Side-chain swaps in a minibinder against a ribbon-helix-helix protein

The target is a ribbon-helix-helix domain-containing protein from Rhodobacterales: MCRLFVGADTSFWESNTRVFRVDGALLSLEIENFYWDVLERIARRDGMNTEQLVNTLYFEAIDADHTEGSFASFLRVCCGRFLDLLQKGEIPDDDTPIRELDADATLKREKQPRLRVVYEA

The starting design is a minibinder of 78 residues: GPEEERLHSKKAKEAIAEGRAFVARESIDLKDGRAMLRKLQLNLRNASIYINDPALYKSLKDQFFETIAALKAKMASQ

Here is the predicted structure of the unmutated complex.
């Protein structure tokens, strides 16, 4: 793989623990710095800080009855899907807040083609 | 702190009352319903960050969930 992956900034793999107030209590989250950087990008796009985004996604996951895996795993997948949808043009490369997108239309297109990026999780 | 807790407790109670009044209307515009839903969700998020009293937060959270559920049902019936 021409060292593209192993040669990346080693700080990406370093985990950092952040503590947030979520659901009236303290929640400790440990994820890799790469994902903290992506969460910050997502949050800024919608005019939020990271704590506000974490809380927003927490309650959205509850509302959707999402019970698979850990919350840290859920957040990492959200980061990966953001980058994938951005490169595919499903999330516009402009200032449009993510909350204003037509999620149903995007989800429908994501499910269709055999040529889509294979998701390995 | 205590000032933020008081502010977001007040905002939470006001948003819940507004949501309940909205649901009680005979009919609603769906665009206004989506705006009210966003307002409830925003204030629930802020309550979850800033309200430290566990009993107060649990009471408001339960009222938010009840009001949001009622609003969604109202919107689905329009």
């Amino acid at each position: 793989m021409c060292r593209l992956f192993v040669g990346a900034d080693t700080s990406f793999w370093e985990s950092n623990t952040r503590v947030f107030r979520v659901d009236g209590a303290l929640l400790s989250l440990e994820i890799e710095n790469f994902y903290w950087d992506v969460l910050e990008r997502i949050a800024r796009r919608d005019g939020m800080n990271t704590e506000q985004l974490v809380n927003t996604l927490y309650f959205e996951a509850i509302d959707a009855d999402h019970t698979e895996g850990s919350f840290a795993s859920f957040l990492r997948v959200c980061c990966g899907r953001f980058l994938d949808l951005l490169q595919k043009g499903e999330i516009p490369d402009d200032d449009t807040p993510i909350r204003e997108l037509d999620a149903d239309a995007t989800l429908k297109r994501e499910k269709q083609p055999r040529l889509r990026v294979v998701y390995e999780a | 702190g205590p000032e933020e807790e008081r502010l977001h407790s007040k905002k939470a109670k006001e948003a819940i009352a507004e949501g309940r009044a909205f649901v009680a209307r005979e009919s609603i515009d769906l665009k206004d319903g989506r705006a009210m839903l966003r307002k409830l969700q925003l204030n629930l998020r802020n309550a979850s960050i800033y309200i430290n009293d566990p009993a107060l937060y649990k009471s408001l959270k339960d009222q938010f969930f009840e009001t949001i559920a009622a609003l969604k049902a109202k919107m689905a019936s329009q």

All structures and outcomes here come from computed predictions, not from measurements.

The site on the target has three parts. A helical stretch presents the aromatic ring of F59 among E51, Q52, N55, T56, E60, I62 and D63. A strand and the loop after it supply R21, V22, D23 and G24, and a third patch runs from R99 to D102. The binder faces this largely polar surface with its second and third helices and the loop between them. Each design below makes one swap in the best design so far and is compared with it.

Design 1. L44I against the target: a large predicted impairment. In helix 2 of the binder, L44 rests against the target's F59, and with isoleucine there the binder can no longer be placed reliably. The two side chains are equal in size, but isoleucine branches next to the backbone, so the fit against the ring probably depends on shape. L44 stays.

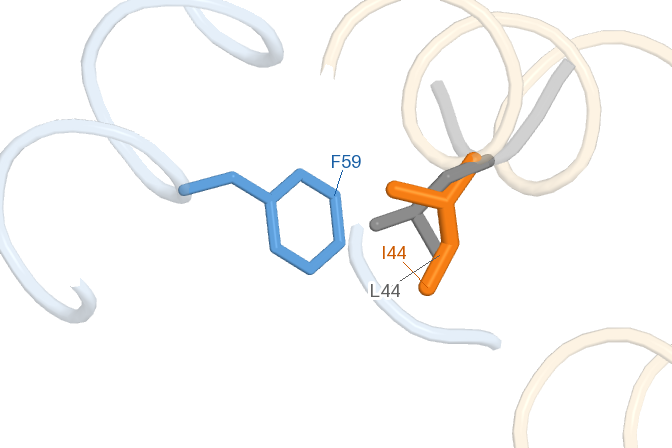
The L44I swap beside target F59, with the old side chain in gray, the new one in orange and the target residue in blue. Each close-up shows one of several predicted models, with close polar atoms joined by dashes; the text counts only contacts that most of the models share.

Design 2. The flag on R38A is a large predicted gain in affinity. R38, in helix 2, holds its positive charge close to that of the target's R99, whereas alanine makes no lasting contact with the target. The likely benefit is relief from repulsion, which shows how a swap can help without adding a contact. This becomes the best design so far, and R38A is carried forward.

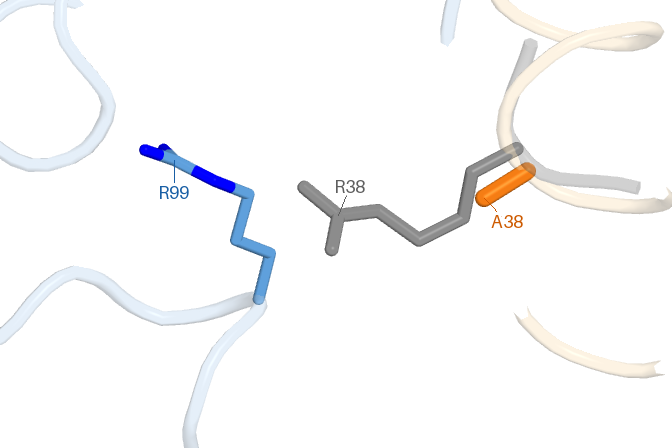
The R38A swap, shown with target R99.

Design 3. If you make F65T in this binder, binding is predicted to go down sharply. F65 reaches from helix 3 to lie against the target's F59, and threonine keeps no regular contact. Losing the packing between the rings may be part of the cost, and threonine is also a poor helix former. F65 stays.

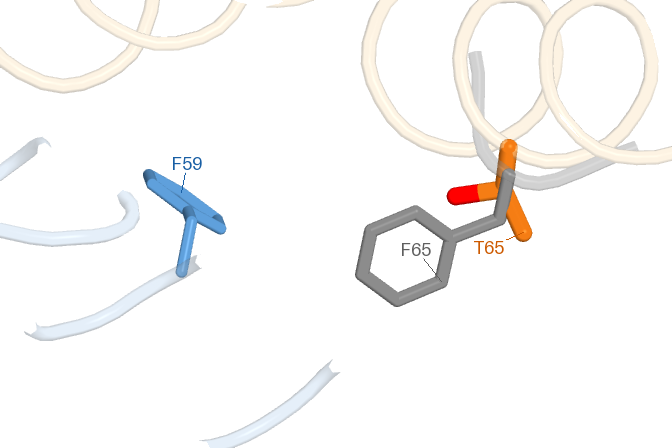
The F65T swap, shown with target F59.

Design 4. For the I51V variant, predicted binding is on par with that of the best design so far. I51, in the loop between helices 2 and 3, makes a backbone hydrogen bond to the target's R21. Valine only grazes target R21 and G24, so neither that bond nor the extra methyl group seems essential. The swap is not kept.

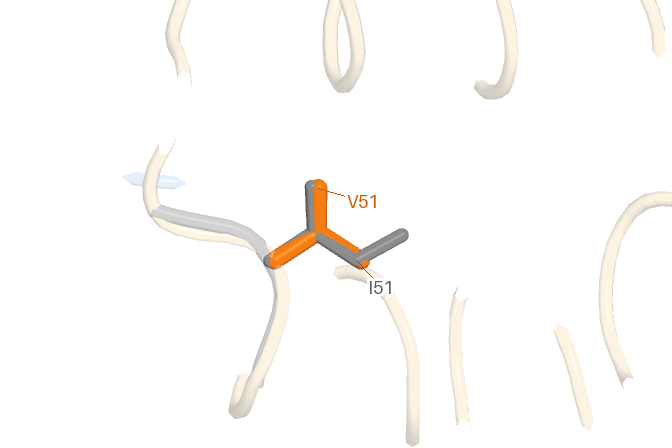
The I51V swap, with no target residue near enough to draw.

Design 5. For K61R, the predicted direction of binding is steeply downward. K61, in helix 3, lies against the target's D23 and forms a salt bridge with it, but the arginine variant yields no trustworthy model of the complex. The charge is unchanged, which suggests that arginine's longer reach and broad, flat tip fit poorly here. K61 stays.

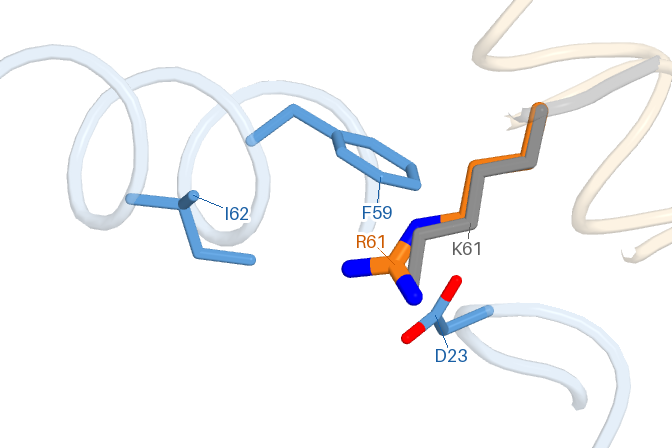
The K61R variant laid onto the earlier design's pose, with target D23, F59 and I62.

Design 6. F64L against the target: a predicted wash. Although position 64 is next to F65 in helix 3, neither phenylalanine nor leucine engages the target from there. Successive residues in a helix point about 100 degrees apart, so neighbors can have very different jobs. F64 is retained.

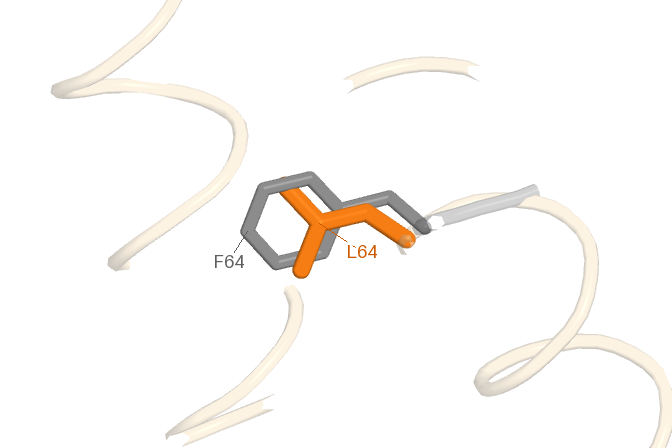
The F64L swap, with no target residue close enough to appear.

Design 7. The flag on S9A is no expected change in affinity. The position is in helix 1 and has no consistent target contact before or after. Alanine generally favors a helix more than serine does, but any such benefit does not show in the outcome. The swap is set aside.

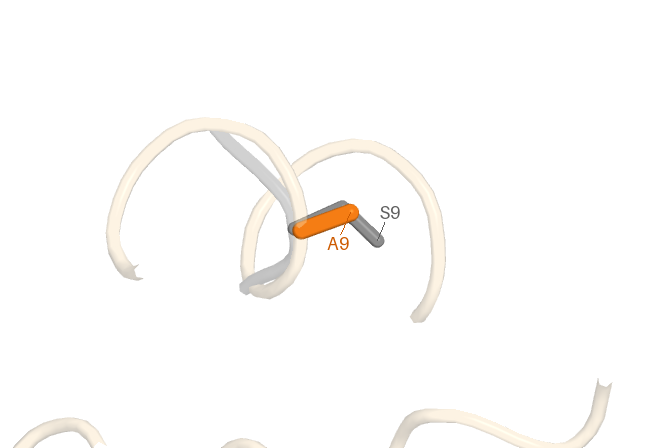
The S9A swap, with no target residue within drawing distance.

Design 8. If you make K72R, modelled binding falls a long way. K72, in helix 3, forms a salt bridge with the target's D63, and arginine forms one too. The contacts therefore do not explain the loss, a reminder that keeping a salt bridge does not guarantee an equivalent design. K72 stays.

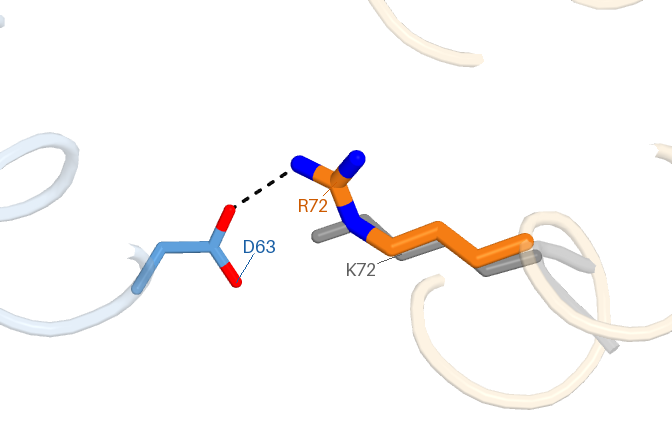
The K72R swap, shown with target D63.

Design 9. The K72N variant is predicted to bind far more weakly than the best design so far. Lysine pairs with the target's D63, while the shorter, neutral asparagine leaves the binder without a dependable placement. Together with K72R, this suggests that the position needs lysine's particular geometry as well as its charge. K72 again stays.

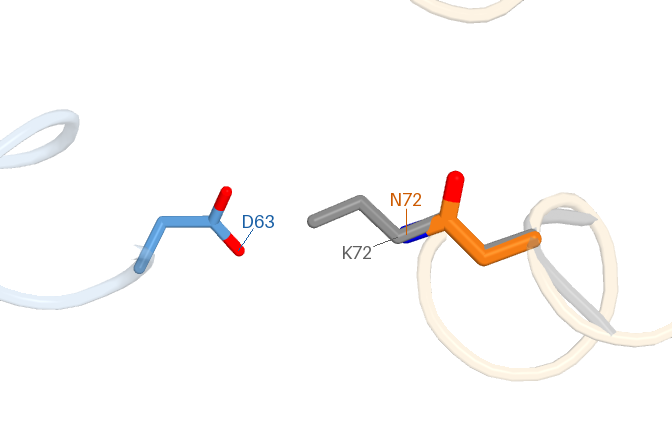
The K72N variant laid onto the earlier design's pose, with target D63.

Design 10. For Y57M, computed binding heads sharply downward. Y57, in helix 3, hydrogen-bonds to the target's D23 and lies across D23 and G24. With methionine, the prediction does not settle on a convincing complex. Methionine is flexible and has neither a hydroxyl nor a flat ring, so it probably holds this target loop poorly. Y57 stays.

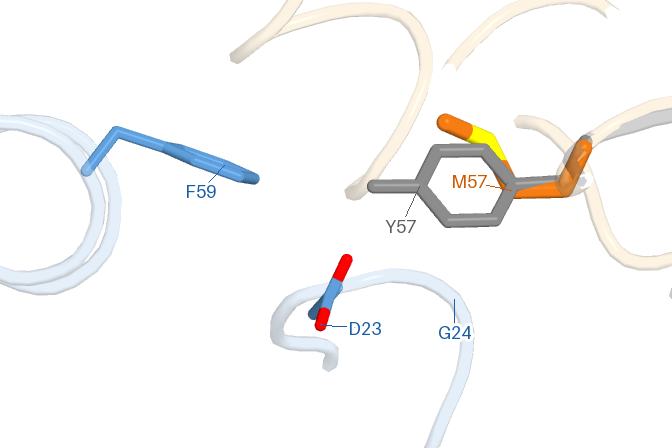
The Y57M variant laid onto the earlier design's pose, with target D23, G24 and F59.

Design 11. L44N against the target: a severe predicted impairment. Asparagine branches at the same point as leucine, but it offers a polar amide where leucine meets the target's F59, and no reliable bound arrangement emerges. Read alongside L44I, this implies that the contact needs both a nonpolar surface and leucine's shape. L44 is retained.

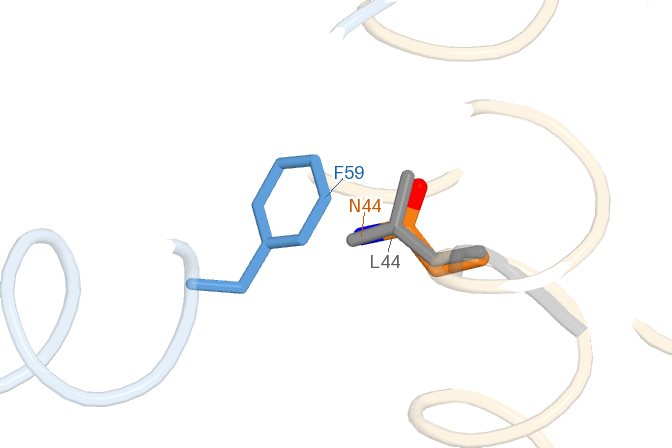
The L44N variant laid onto the earlier design's pose, with target F59.

Design 12. The flag on G1S is that predicted affinity is about unchanged. This is the binder's first residue, and neither glycine nor serine stays in touch with the target. Chain ends are often mobile and tolerant of small changes, which may be the case here. The swap is not kept.

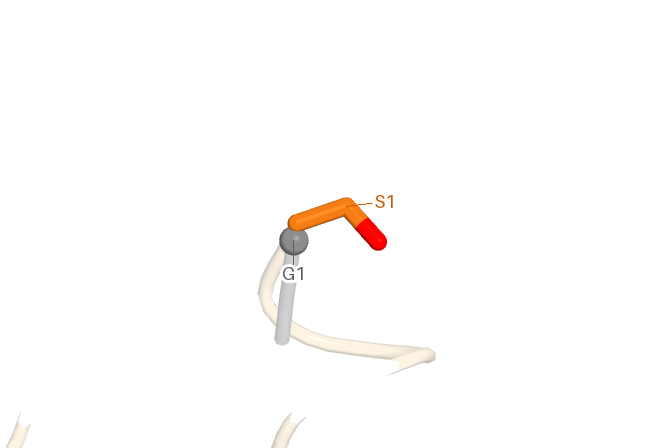
The G1S swap, with no target residue near enough to show.

Design 13. If you make F65L in this binder, binding is expected to drop steeply. Leucine is hydrophobic and suits a helix, yet like threonine it fails to keep the contact that F65 makes with the target's F59. In this version of the binder, the reach of the aromatic ring appears to matter. F65 stays.

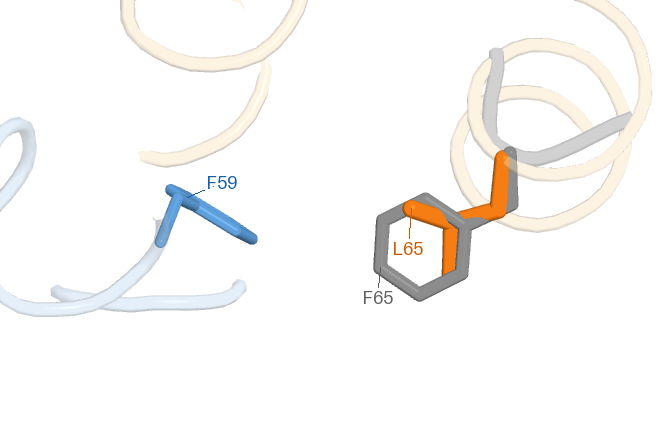
The F65L swap, shown with target F59.

Design 14. For the R45A variant, predicted binding is stronger than that of the best design so far. R45, in helix 2, lies along the target's Q52, N55 and T56, which alanine only brushes. Contacts also change elsewhere: binder R34 now meets target D102, binder A38 meets target R99, and binder Q41 hydrogen-bonds to target E60. In exchange, the target's G24 loses its backbone hydrogen bond with binder S48 and its packing with binder Y57. Removing the bulky arginine may let helix 2 settle differently and bring its earlier turns closer to the target. This is the new best design so far, carrying both R38A and R45A.

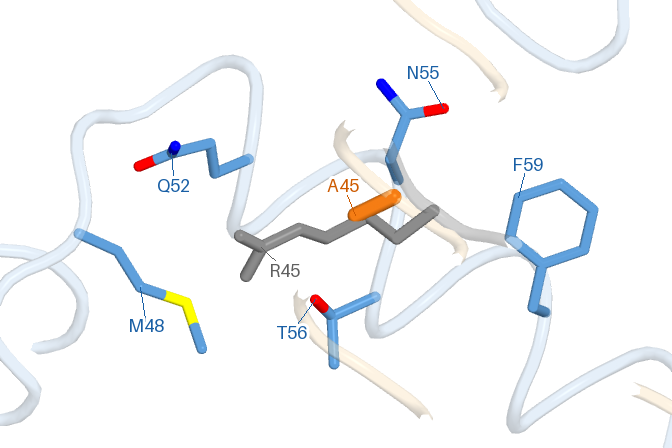
The R45A swap, shown with target M48, Q52, N55, T56 and F59.

Design 15. For R34E, the predicted direction of binding is downward. R34, in helix 2, sits against the target's D102, and glutamate gives up that contact. The hydrogen bond from binder Q41 to target E60 also goes, as does the packing of binder L42 against target Q52. A negative charge facing an aspartate plausibly pushes this part of the helix away. R34 stays.

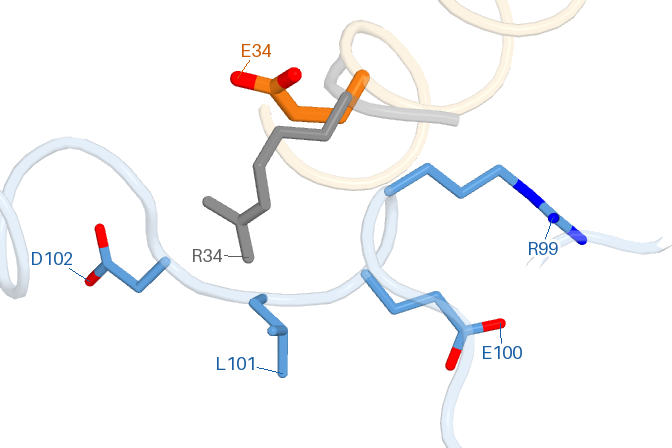
The R34E swap, shown with target R99, E100, L101 and D102.

Design 16. Y57K against the target: a predicted impairment. Lysine lies against the target's D23 and G24, but it neither replaces tyrosine's hydrogen bond to D23 nor forms a salt bridge. Binder I49 and N52 also lose their hydrogen bonds to target R21, with I49 now simply resting against it. As Y57M also suggests, tyrosine seems to position this region in a way that a flexible chain cannot, even one of complementary charge. Y57 is retained.

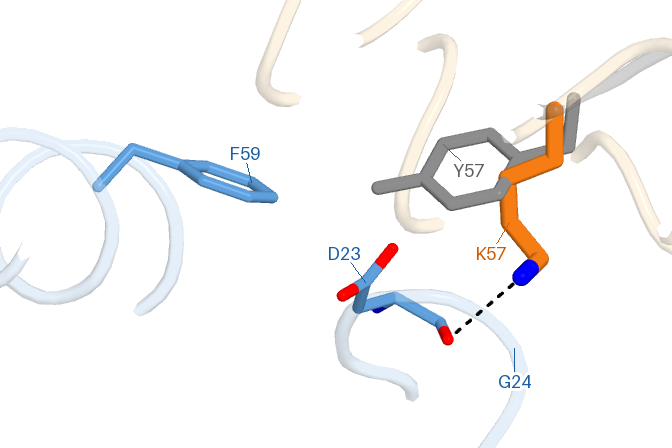
The Y57K swap, shown with target D23, G24 and F59.

Design 17. The flag on F65L, now made with R45A in place, is no appreciable change in predicted affinity. Here F65 touches both F59 and I62 of the target, and leucine holds on to neither. The contacts do not explain why a swap so costly in design 13 is now tolerated. One possibility is that the new contacts along helix 2 make the binder less reliant on this ring. The swap is not kept, but it shows that an outcome can depend on the rest of the sequence.

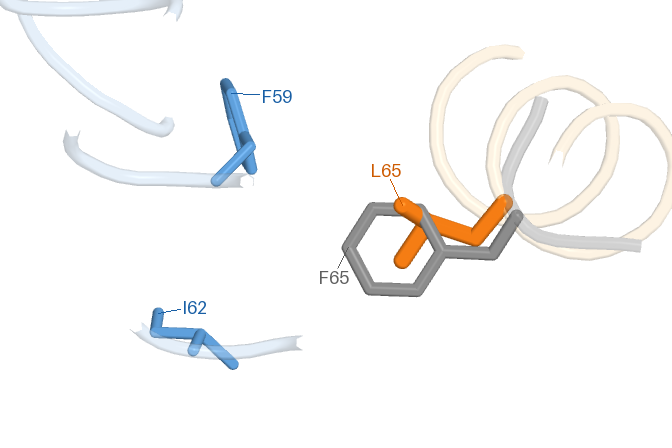
The F65L swap, shown with target F59 and I62.

Design 18. If you make K13N, predicted binding stays put. Position 13 is in helix 1, and neither lysine nor asparagine makes a sustained contact with the target. The same exchange is very costly at position 72, probably because that lysine has a partner across the interface. K13 is retained.

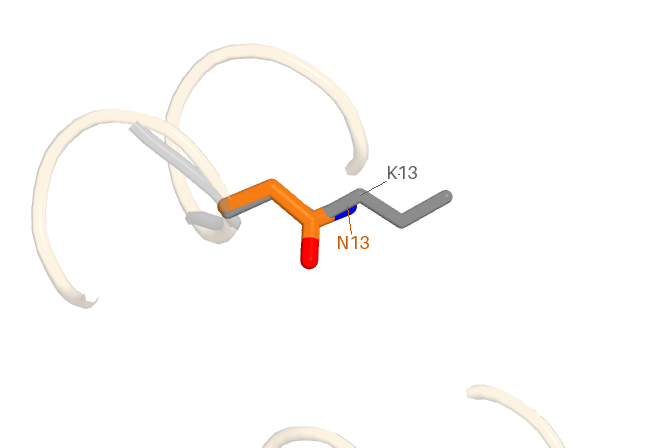
The K13N swap, with no target residue close enough to draw.

The best design overall is design 14, which carries R38A and R45A. Its interface is modelled with confidence, and it is predicted to bind far better than the starting design.

Its sequence is: GPEEERLHSKKAKEAIAEGRAFVARESIDLKDGRAMLAKLQLNLANASIYINDPALYKSLKDQFFETIAALKAKMASQ

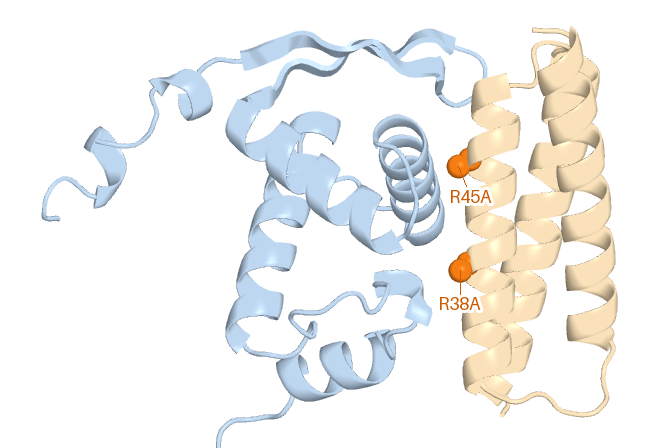
The whole final complex, with the target in pale blue, the binder in pale orange and the side chains changed by R38A and R45A as orange spheres.

Against this target, the predictions favor well-fitted nonpolar packing around F59. Binder position 44 does best with leucine, and both isoleucine and asparagine fare much worse. Phenylalanine is the safest choice at 65, although leucine is tolerated once position 45 is alanine.

Around that center, the predictions favor specific polar partners: binder Y57 and K61 for target D23, binder K72 for target D63, and arginine over glutamate at binder position 34, beside target D102. The final model also has hydrogen bonds from binder Q41 to target E60, N46 to target Q52, S48 to target D23 and N55, and the I49 backbone and N52 to target R21, though no swap tests those positions directly.

At binder positions 38 and 45, the predictions prefer a small, neutral alanine to arginine. They argue against placing like charges near target R99 or D102, replacing tyrosine at 57 with a flexible chain, and treating arginine as a stand-in for lysine at 61 or 72. The swaps tried at binder positions 1, 9, 13, 51 and 64 make little predicted difference.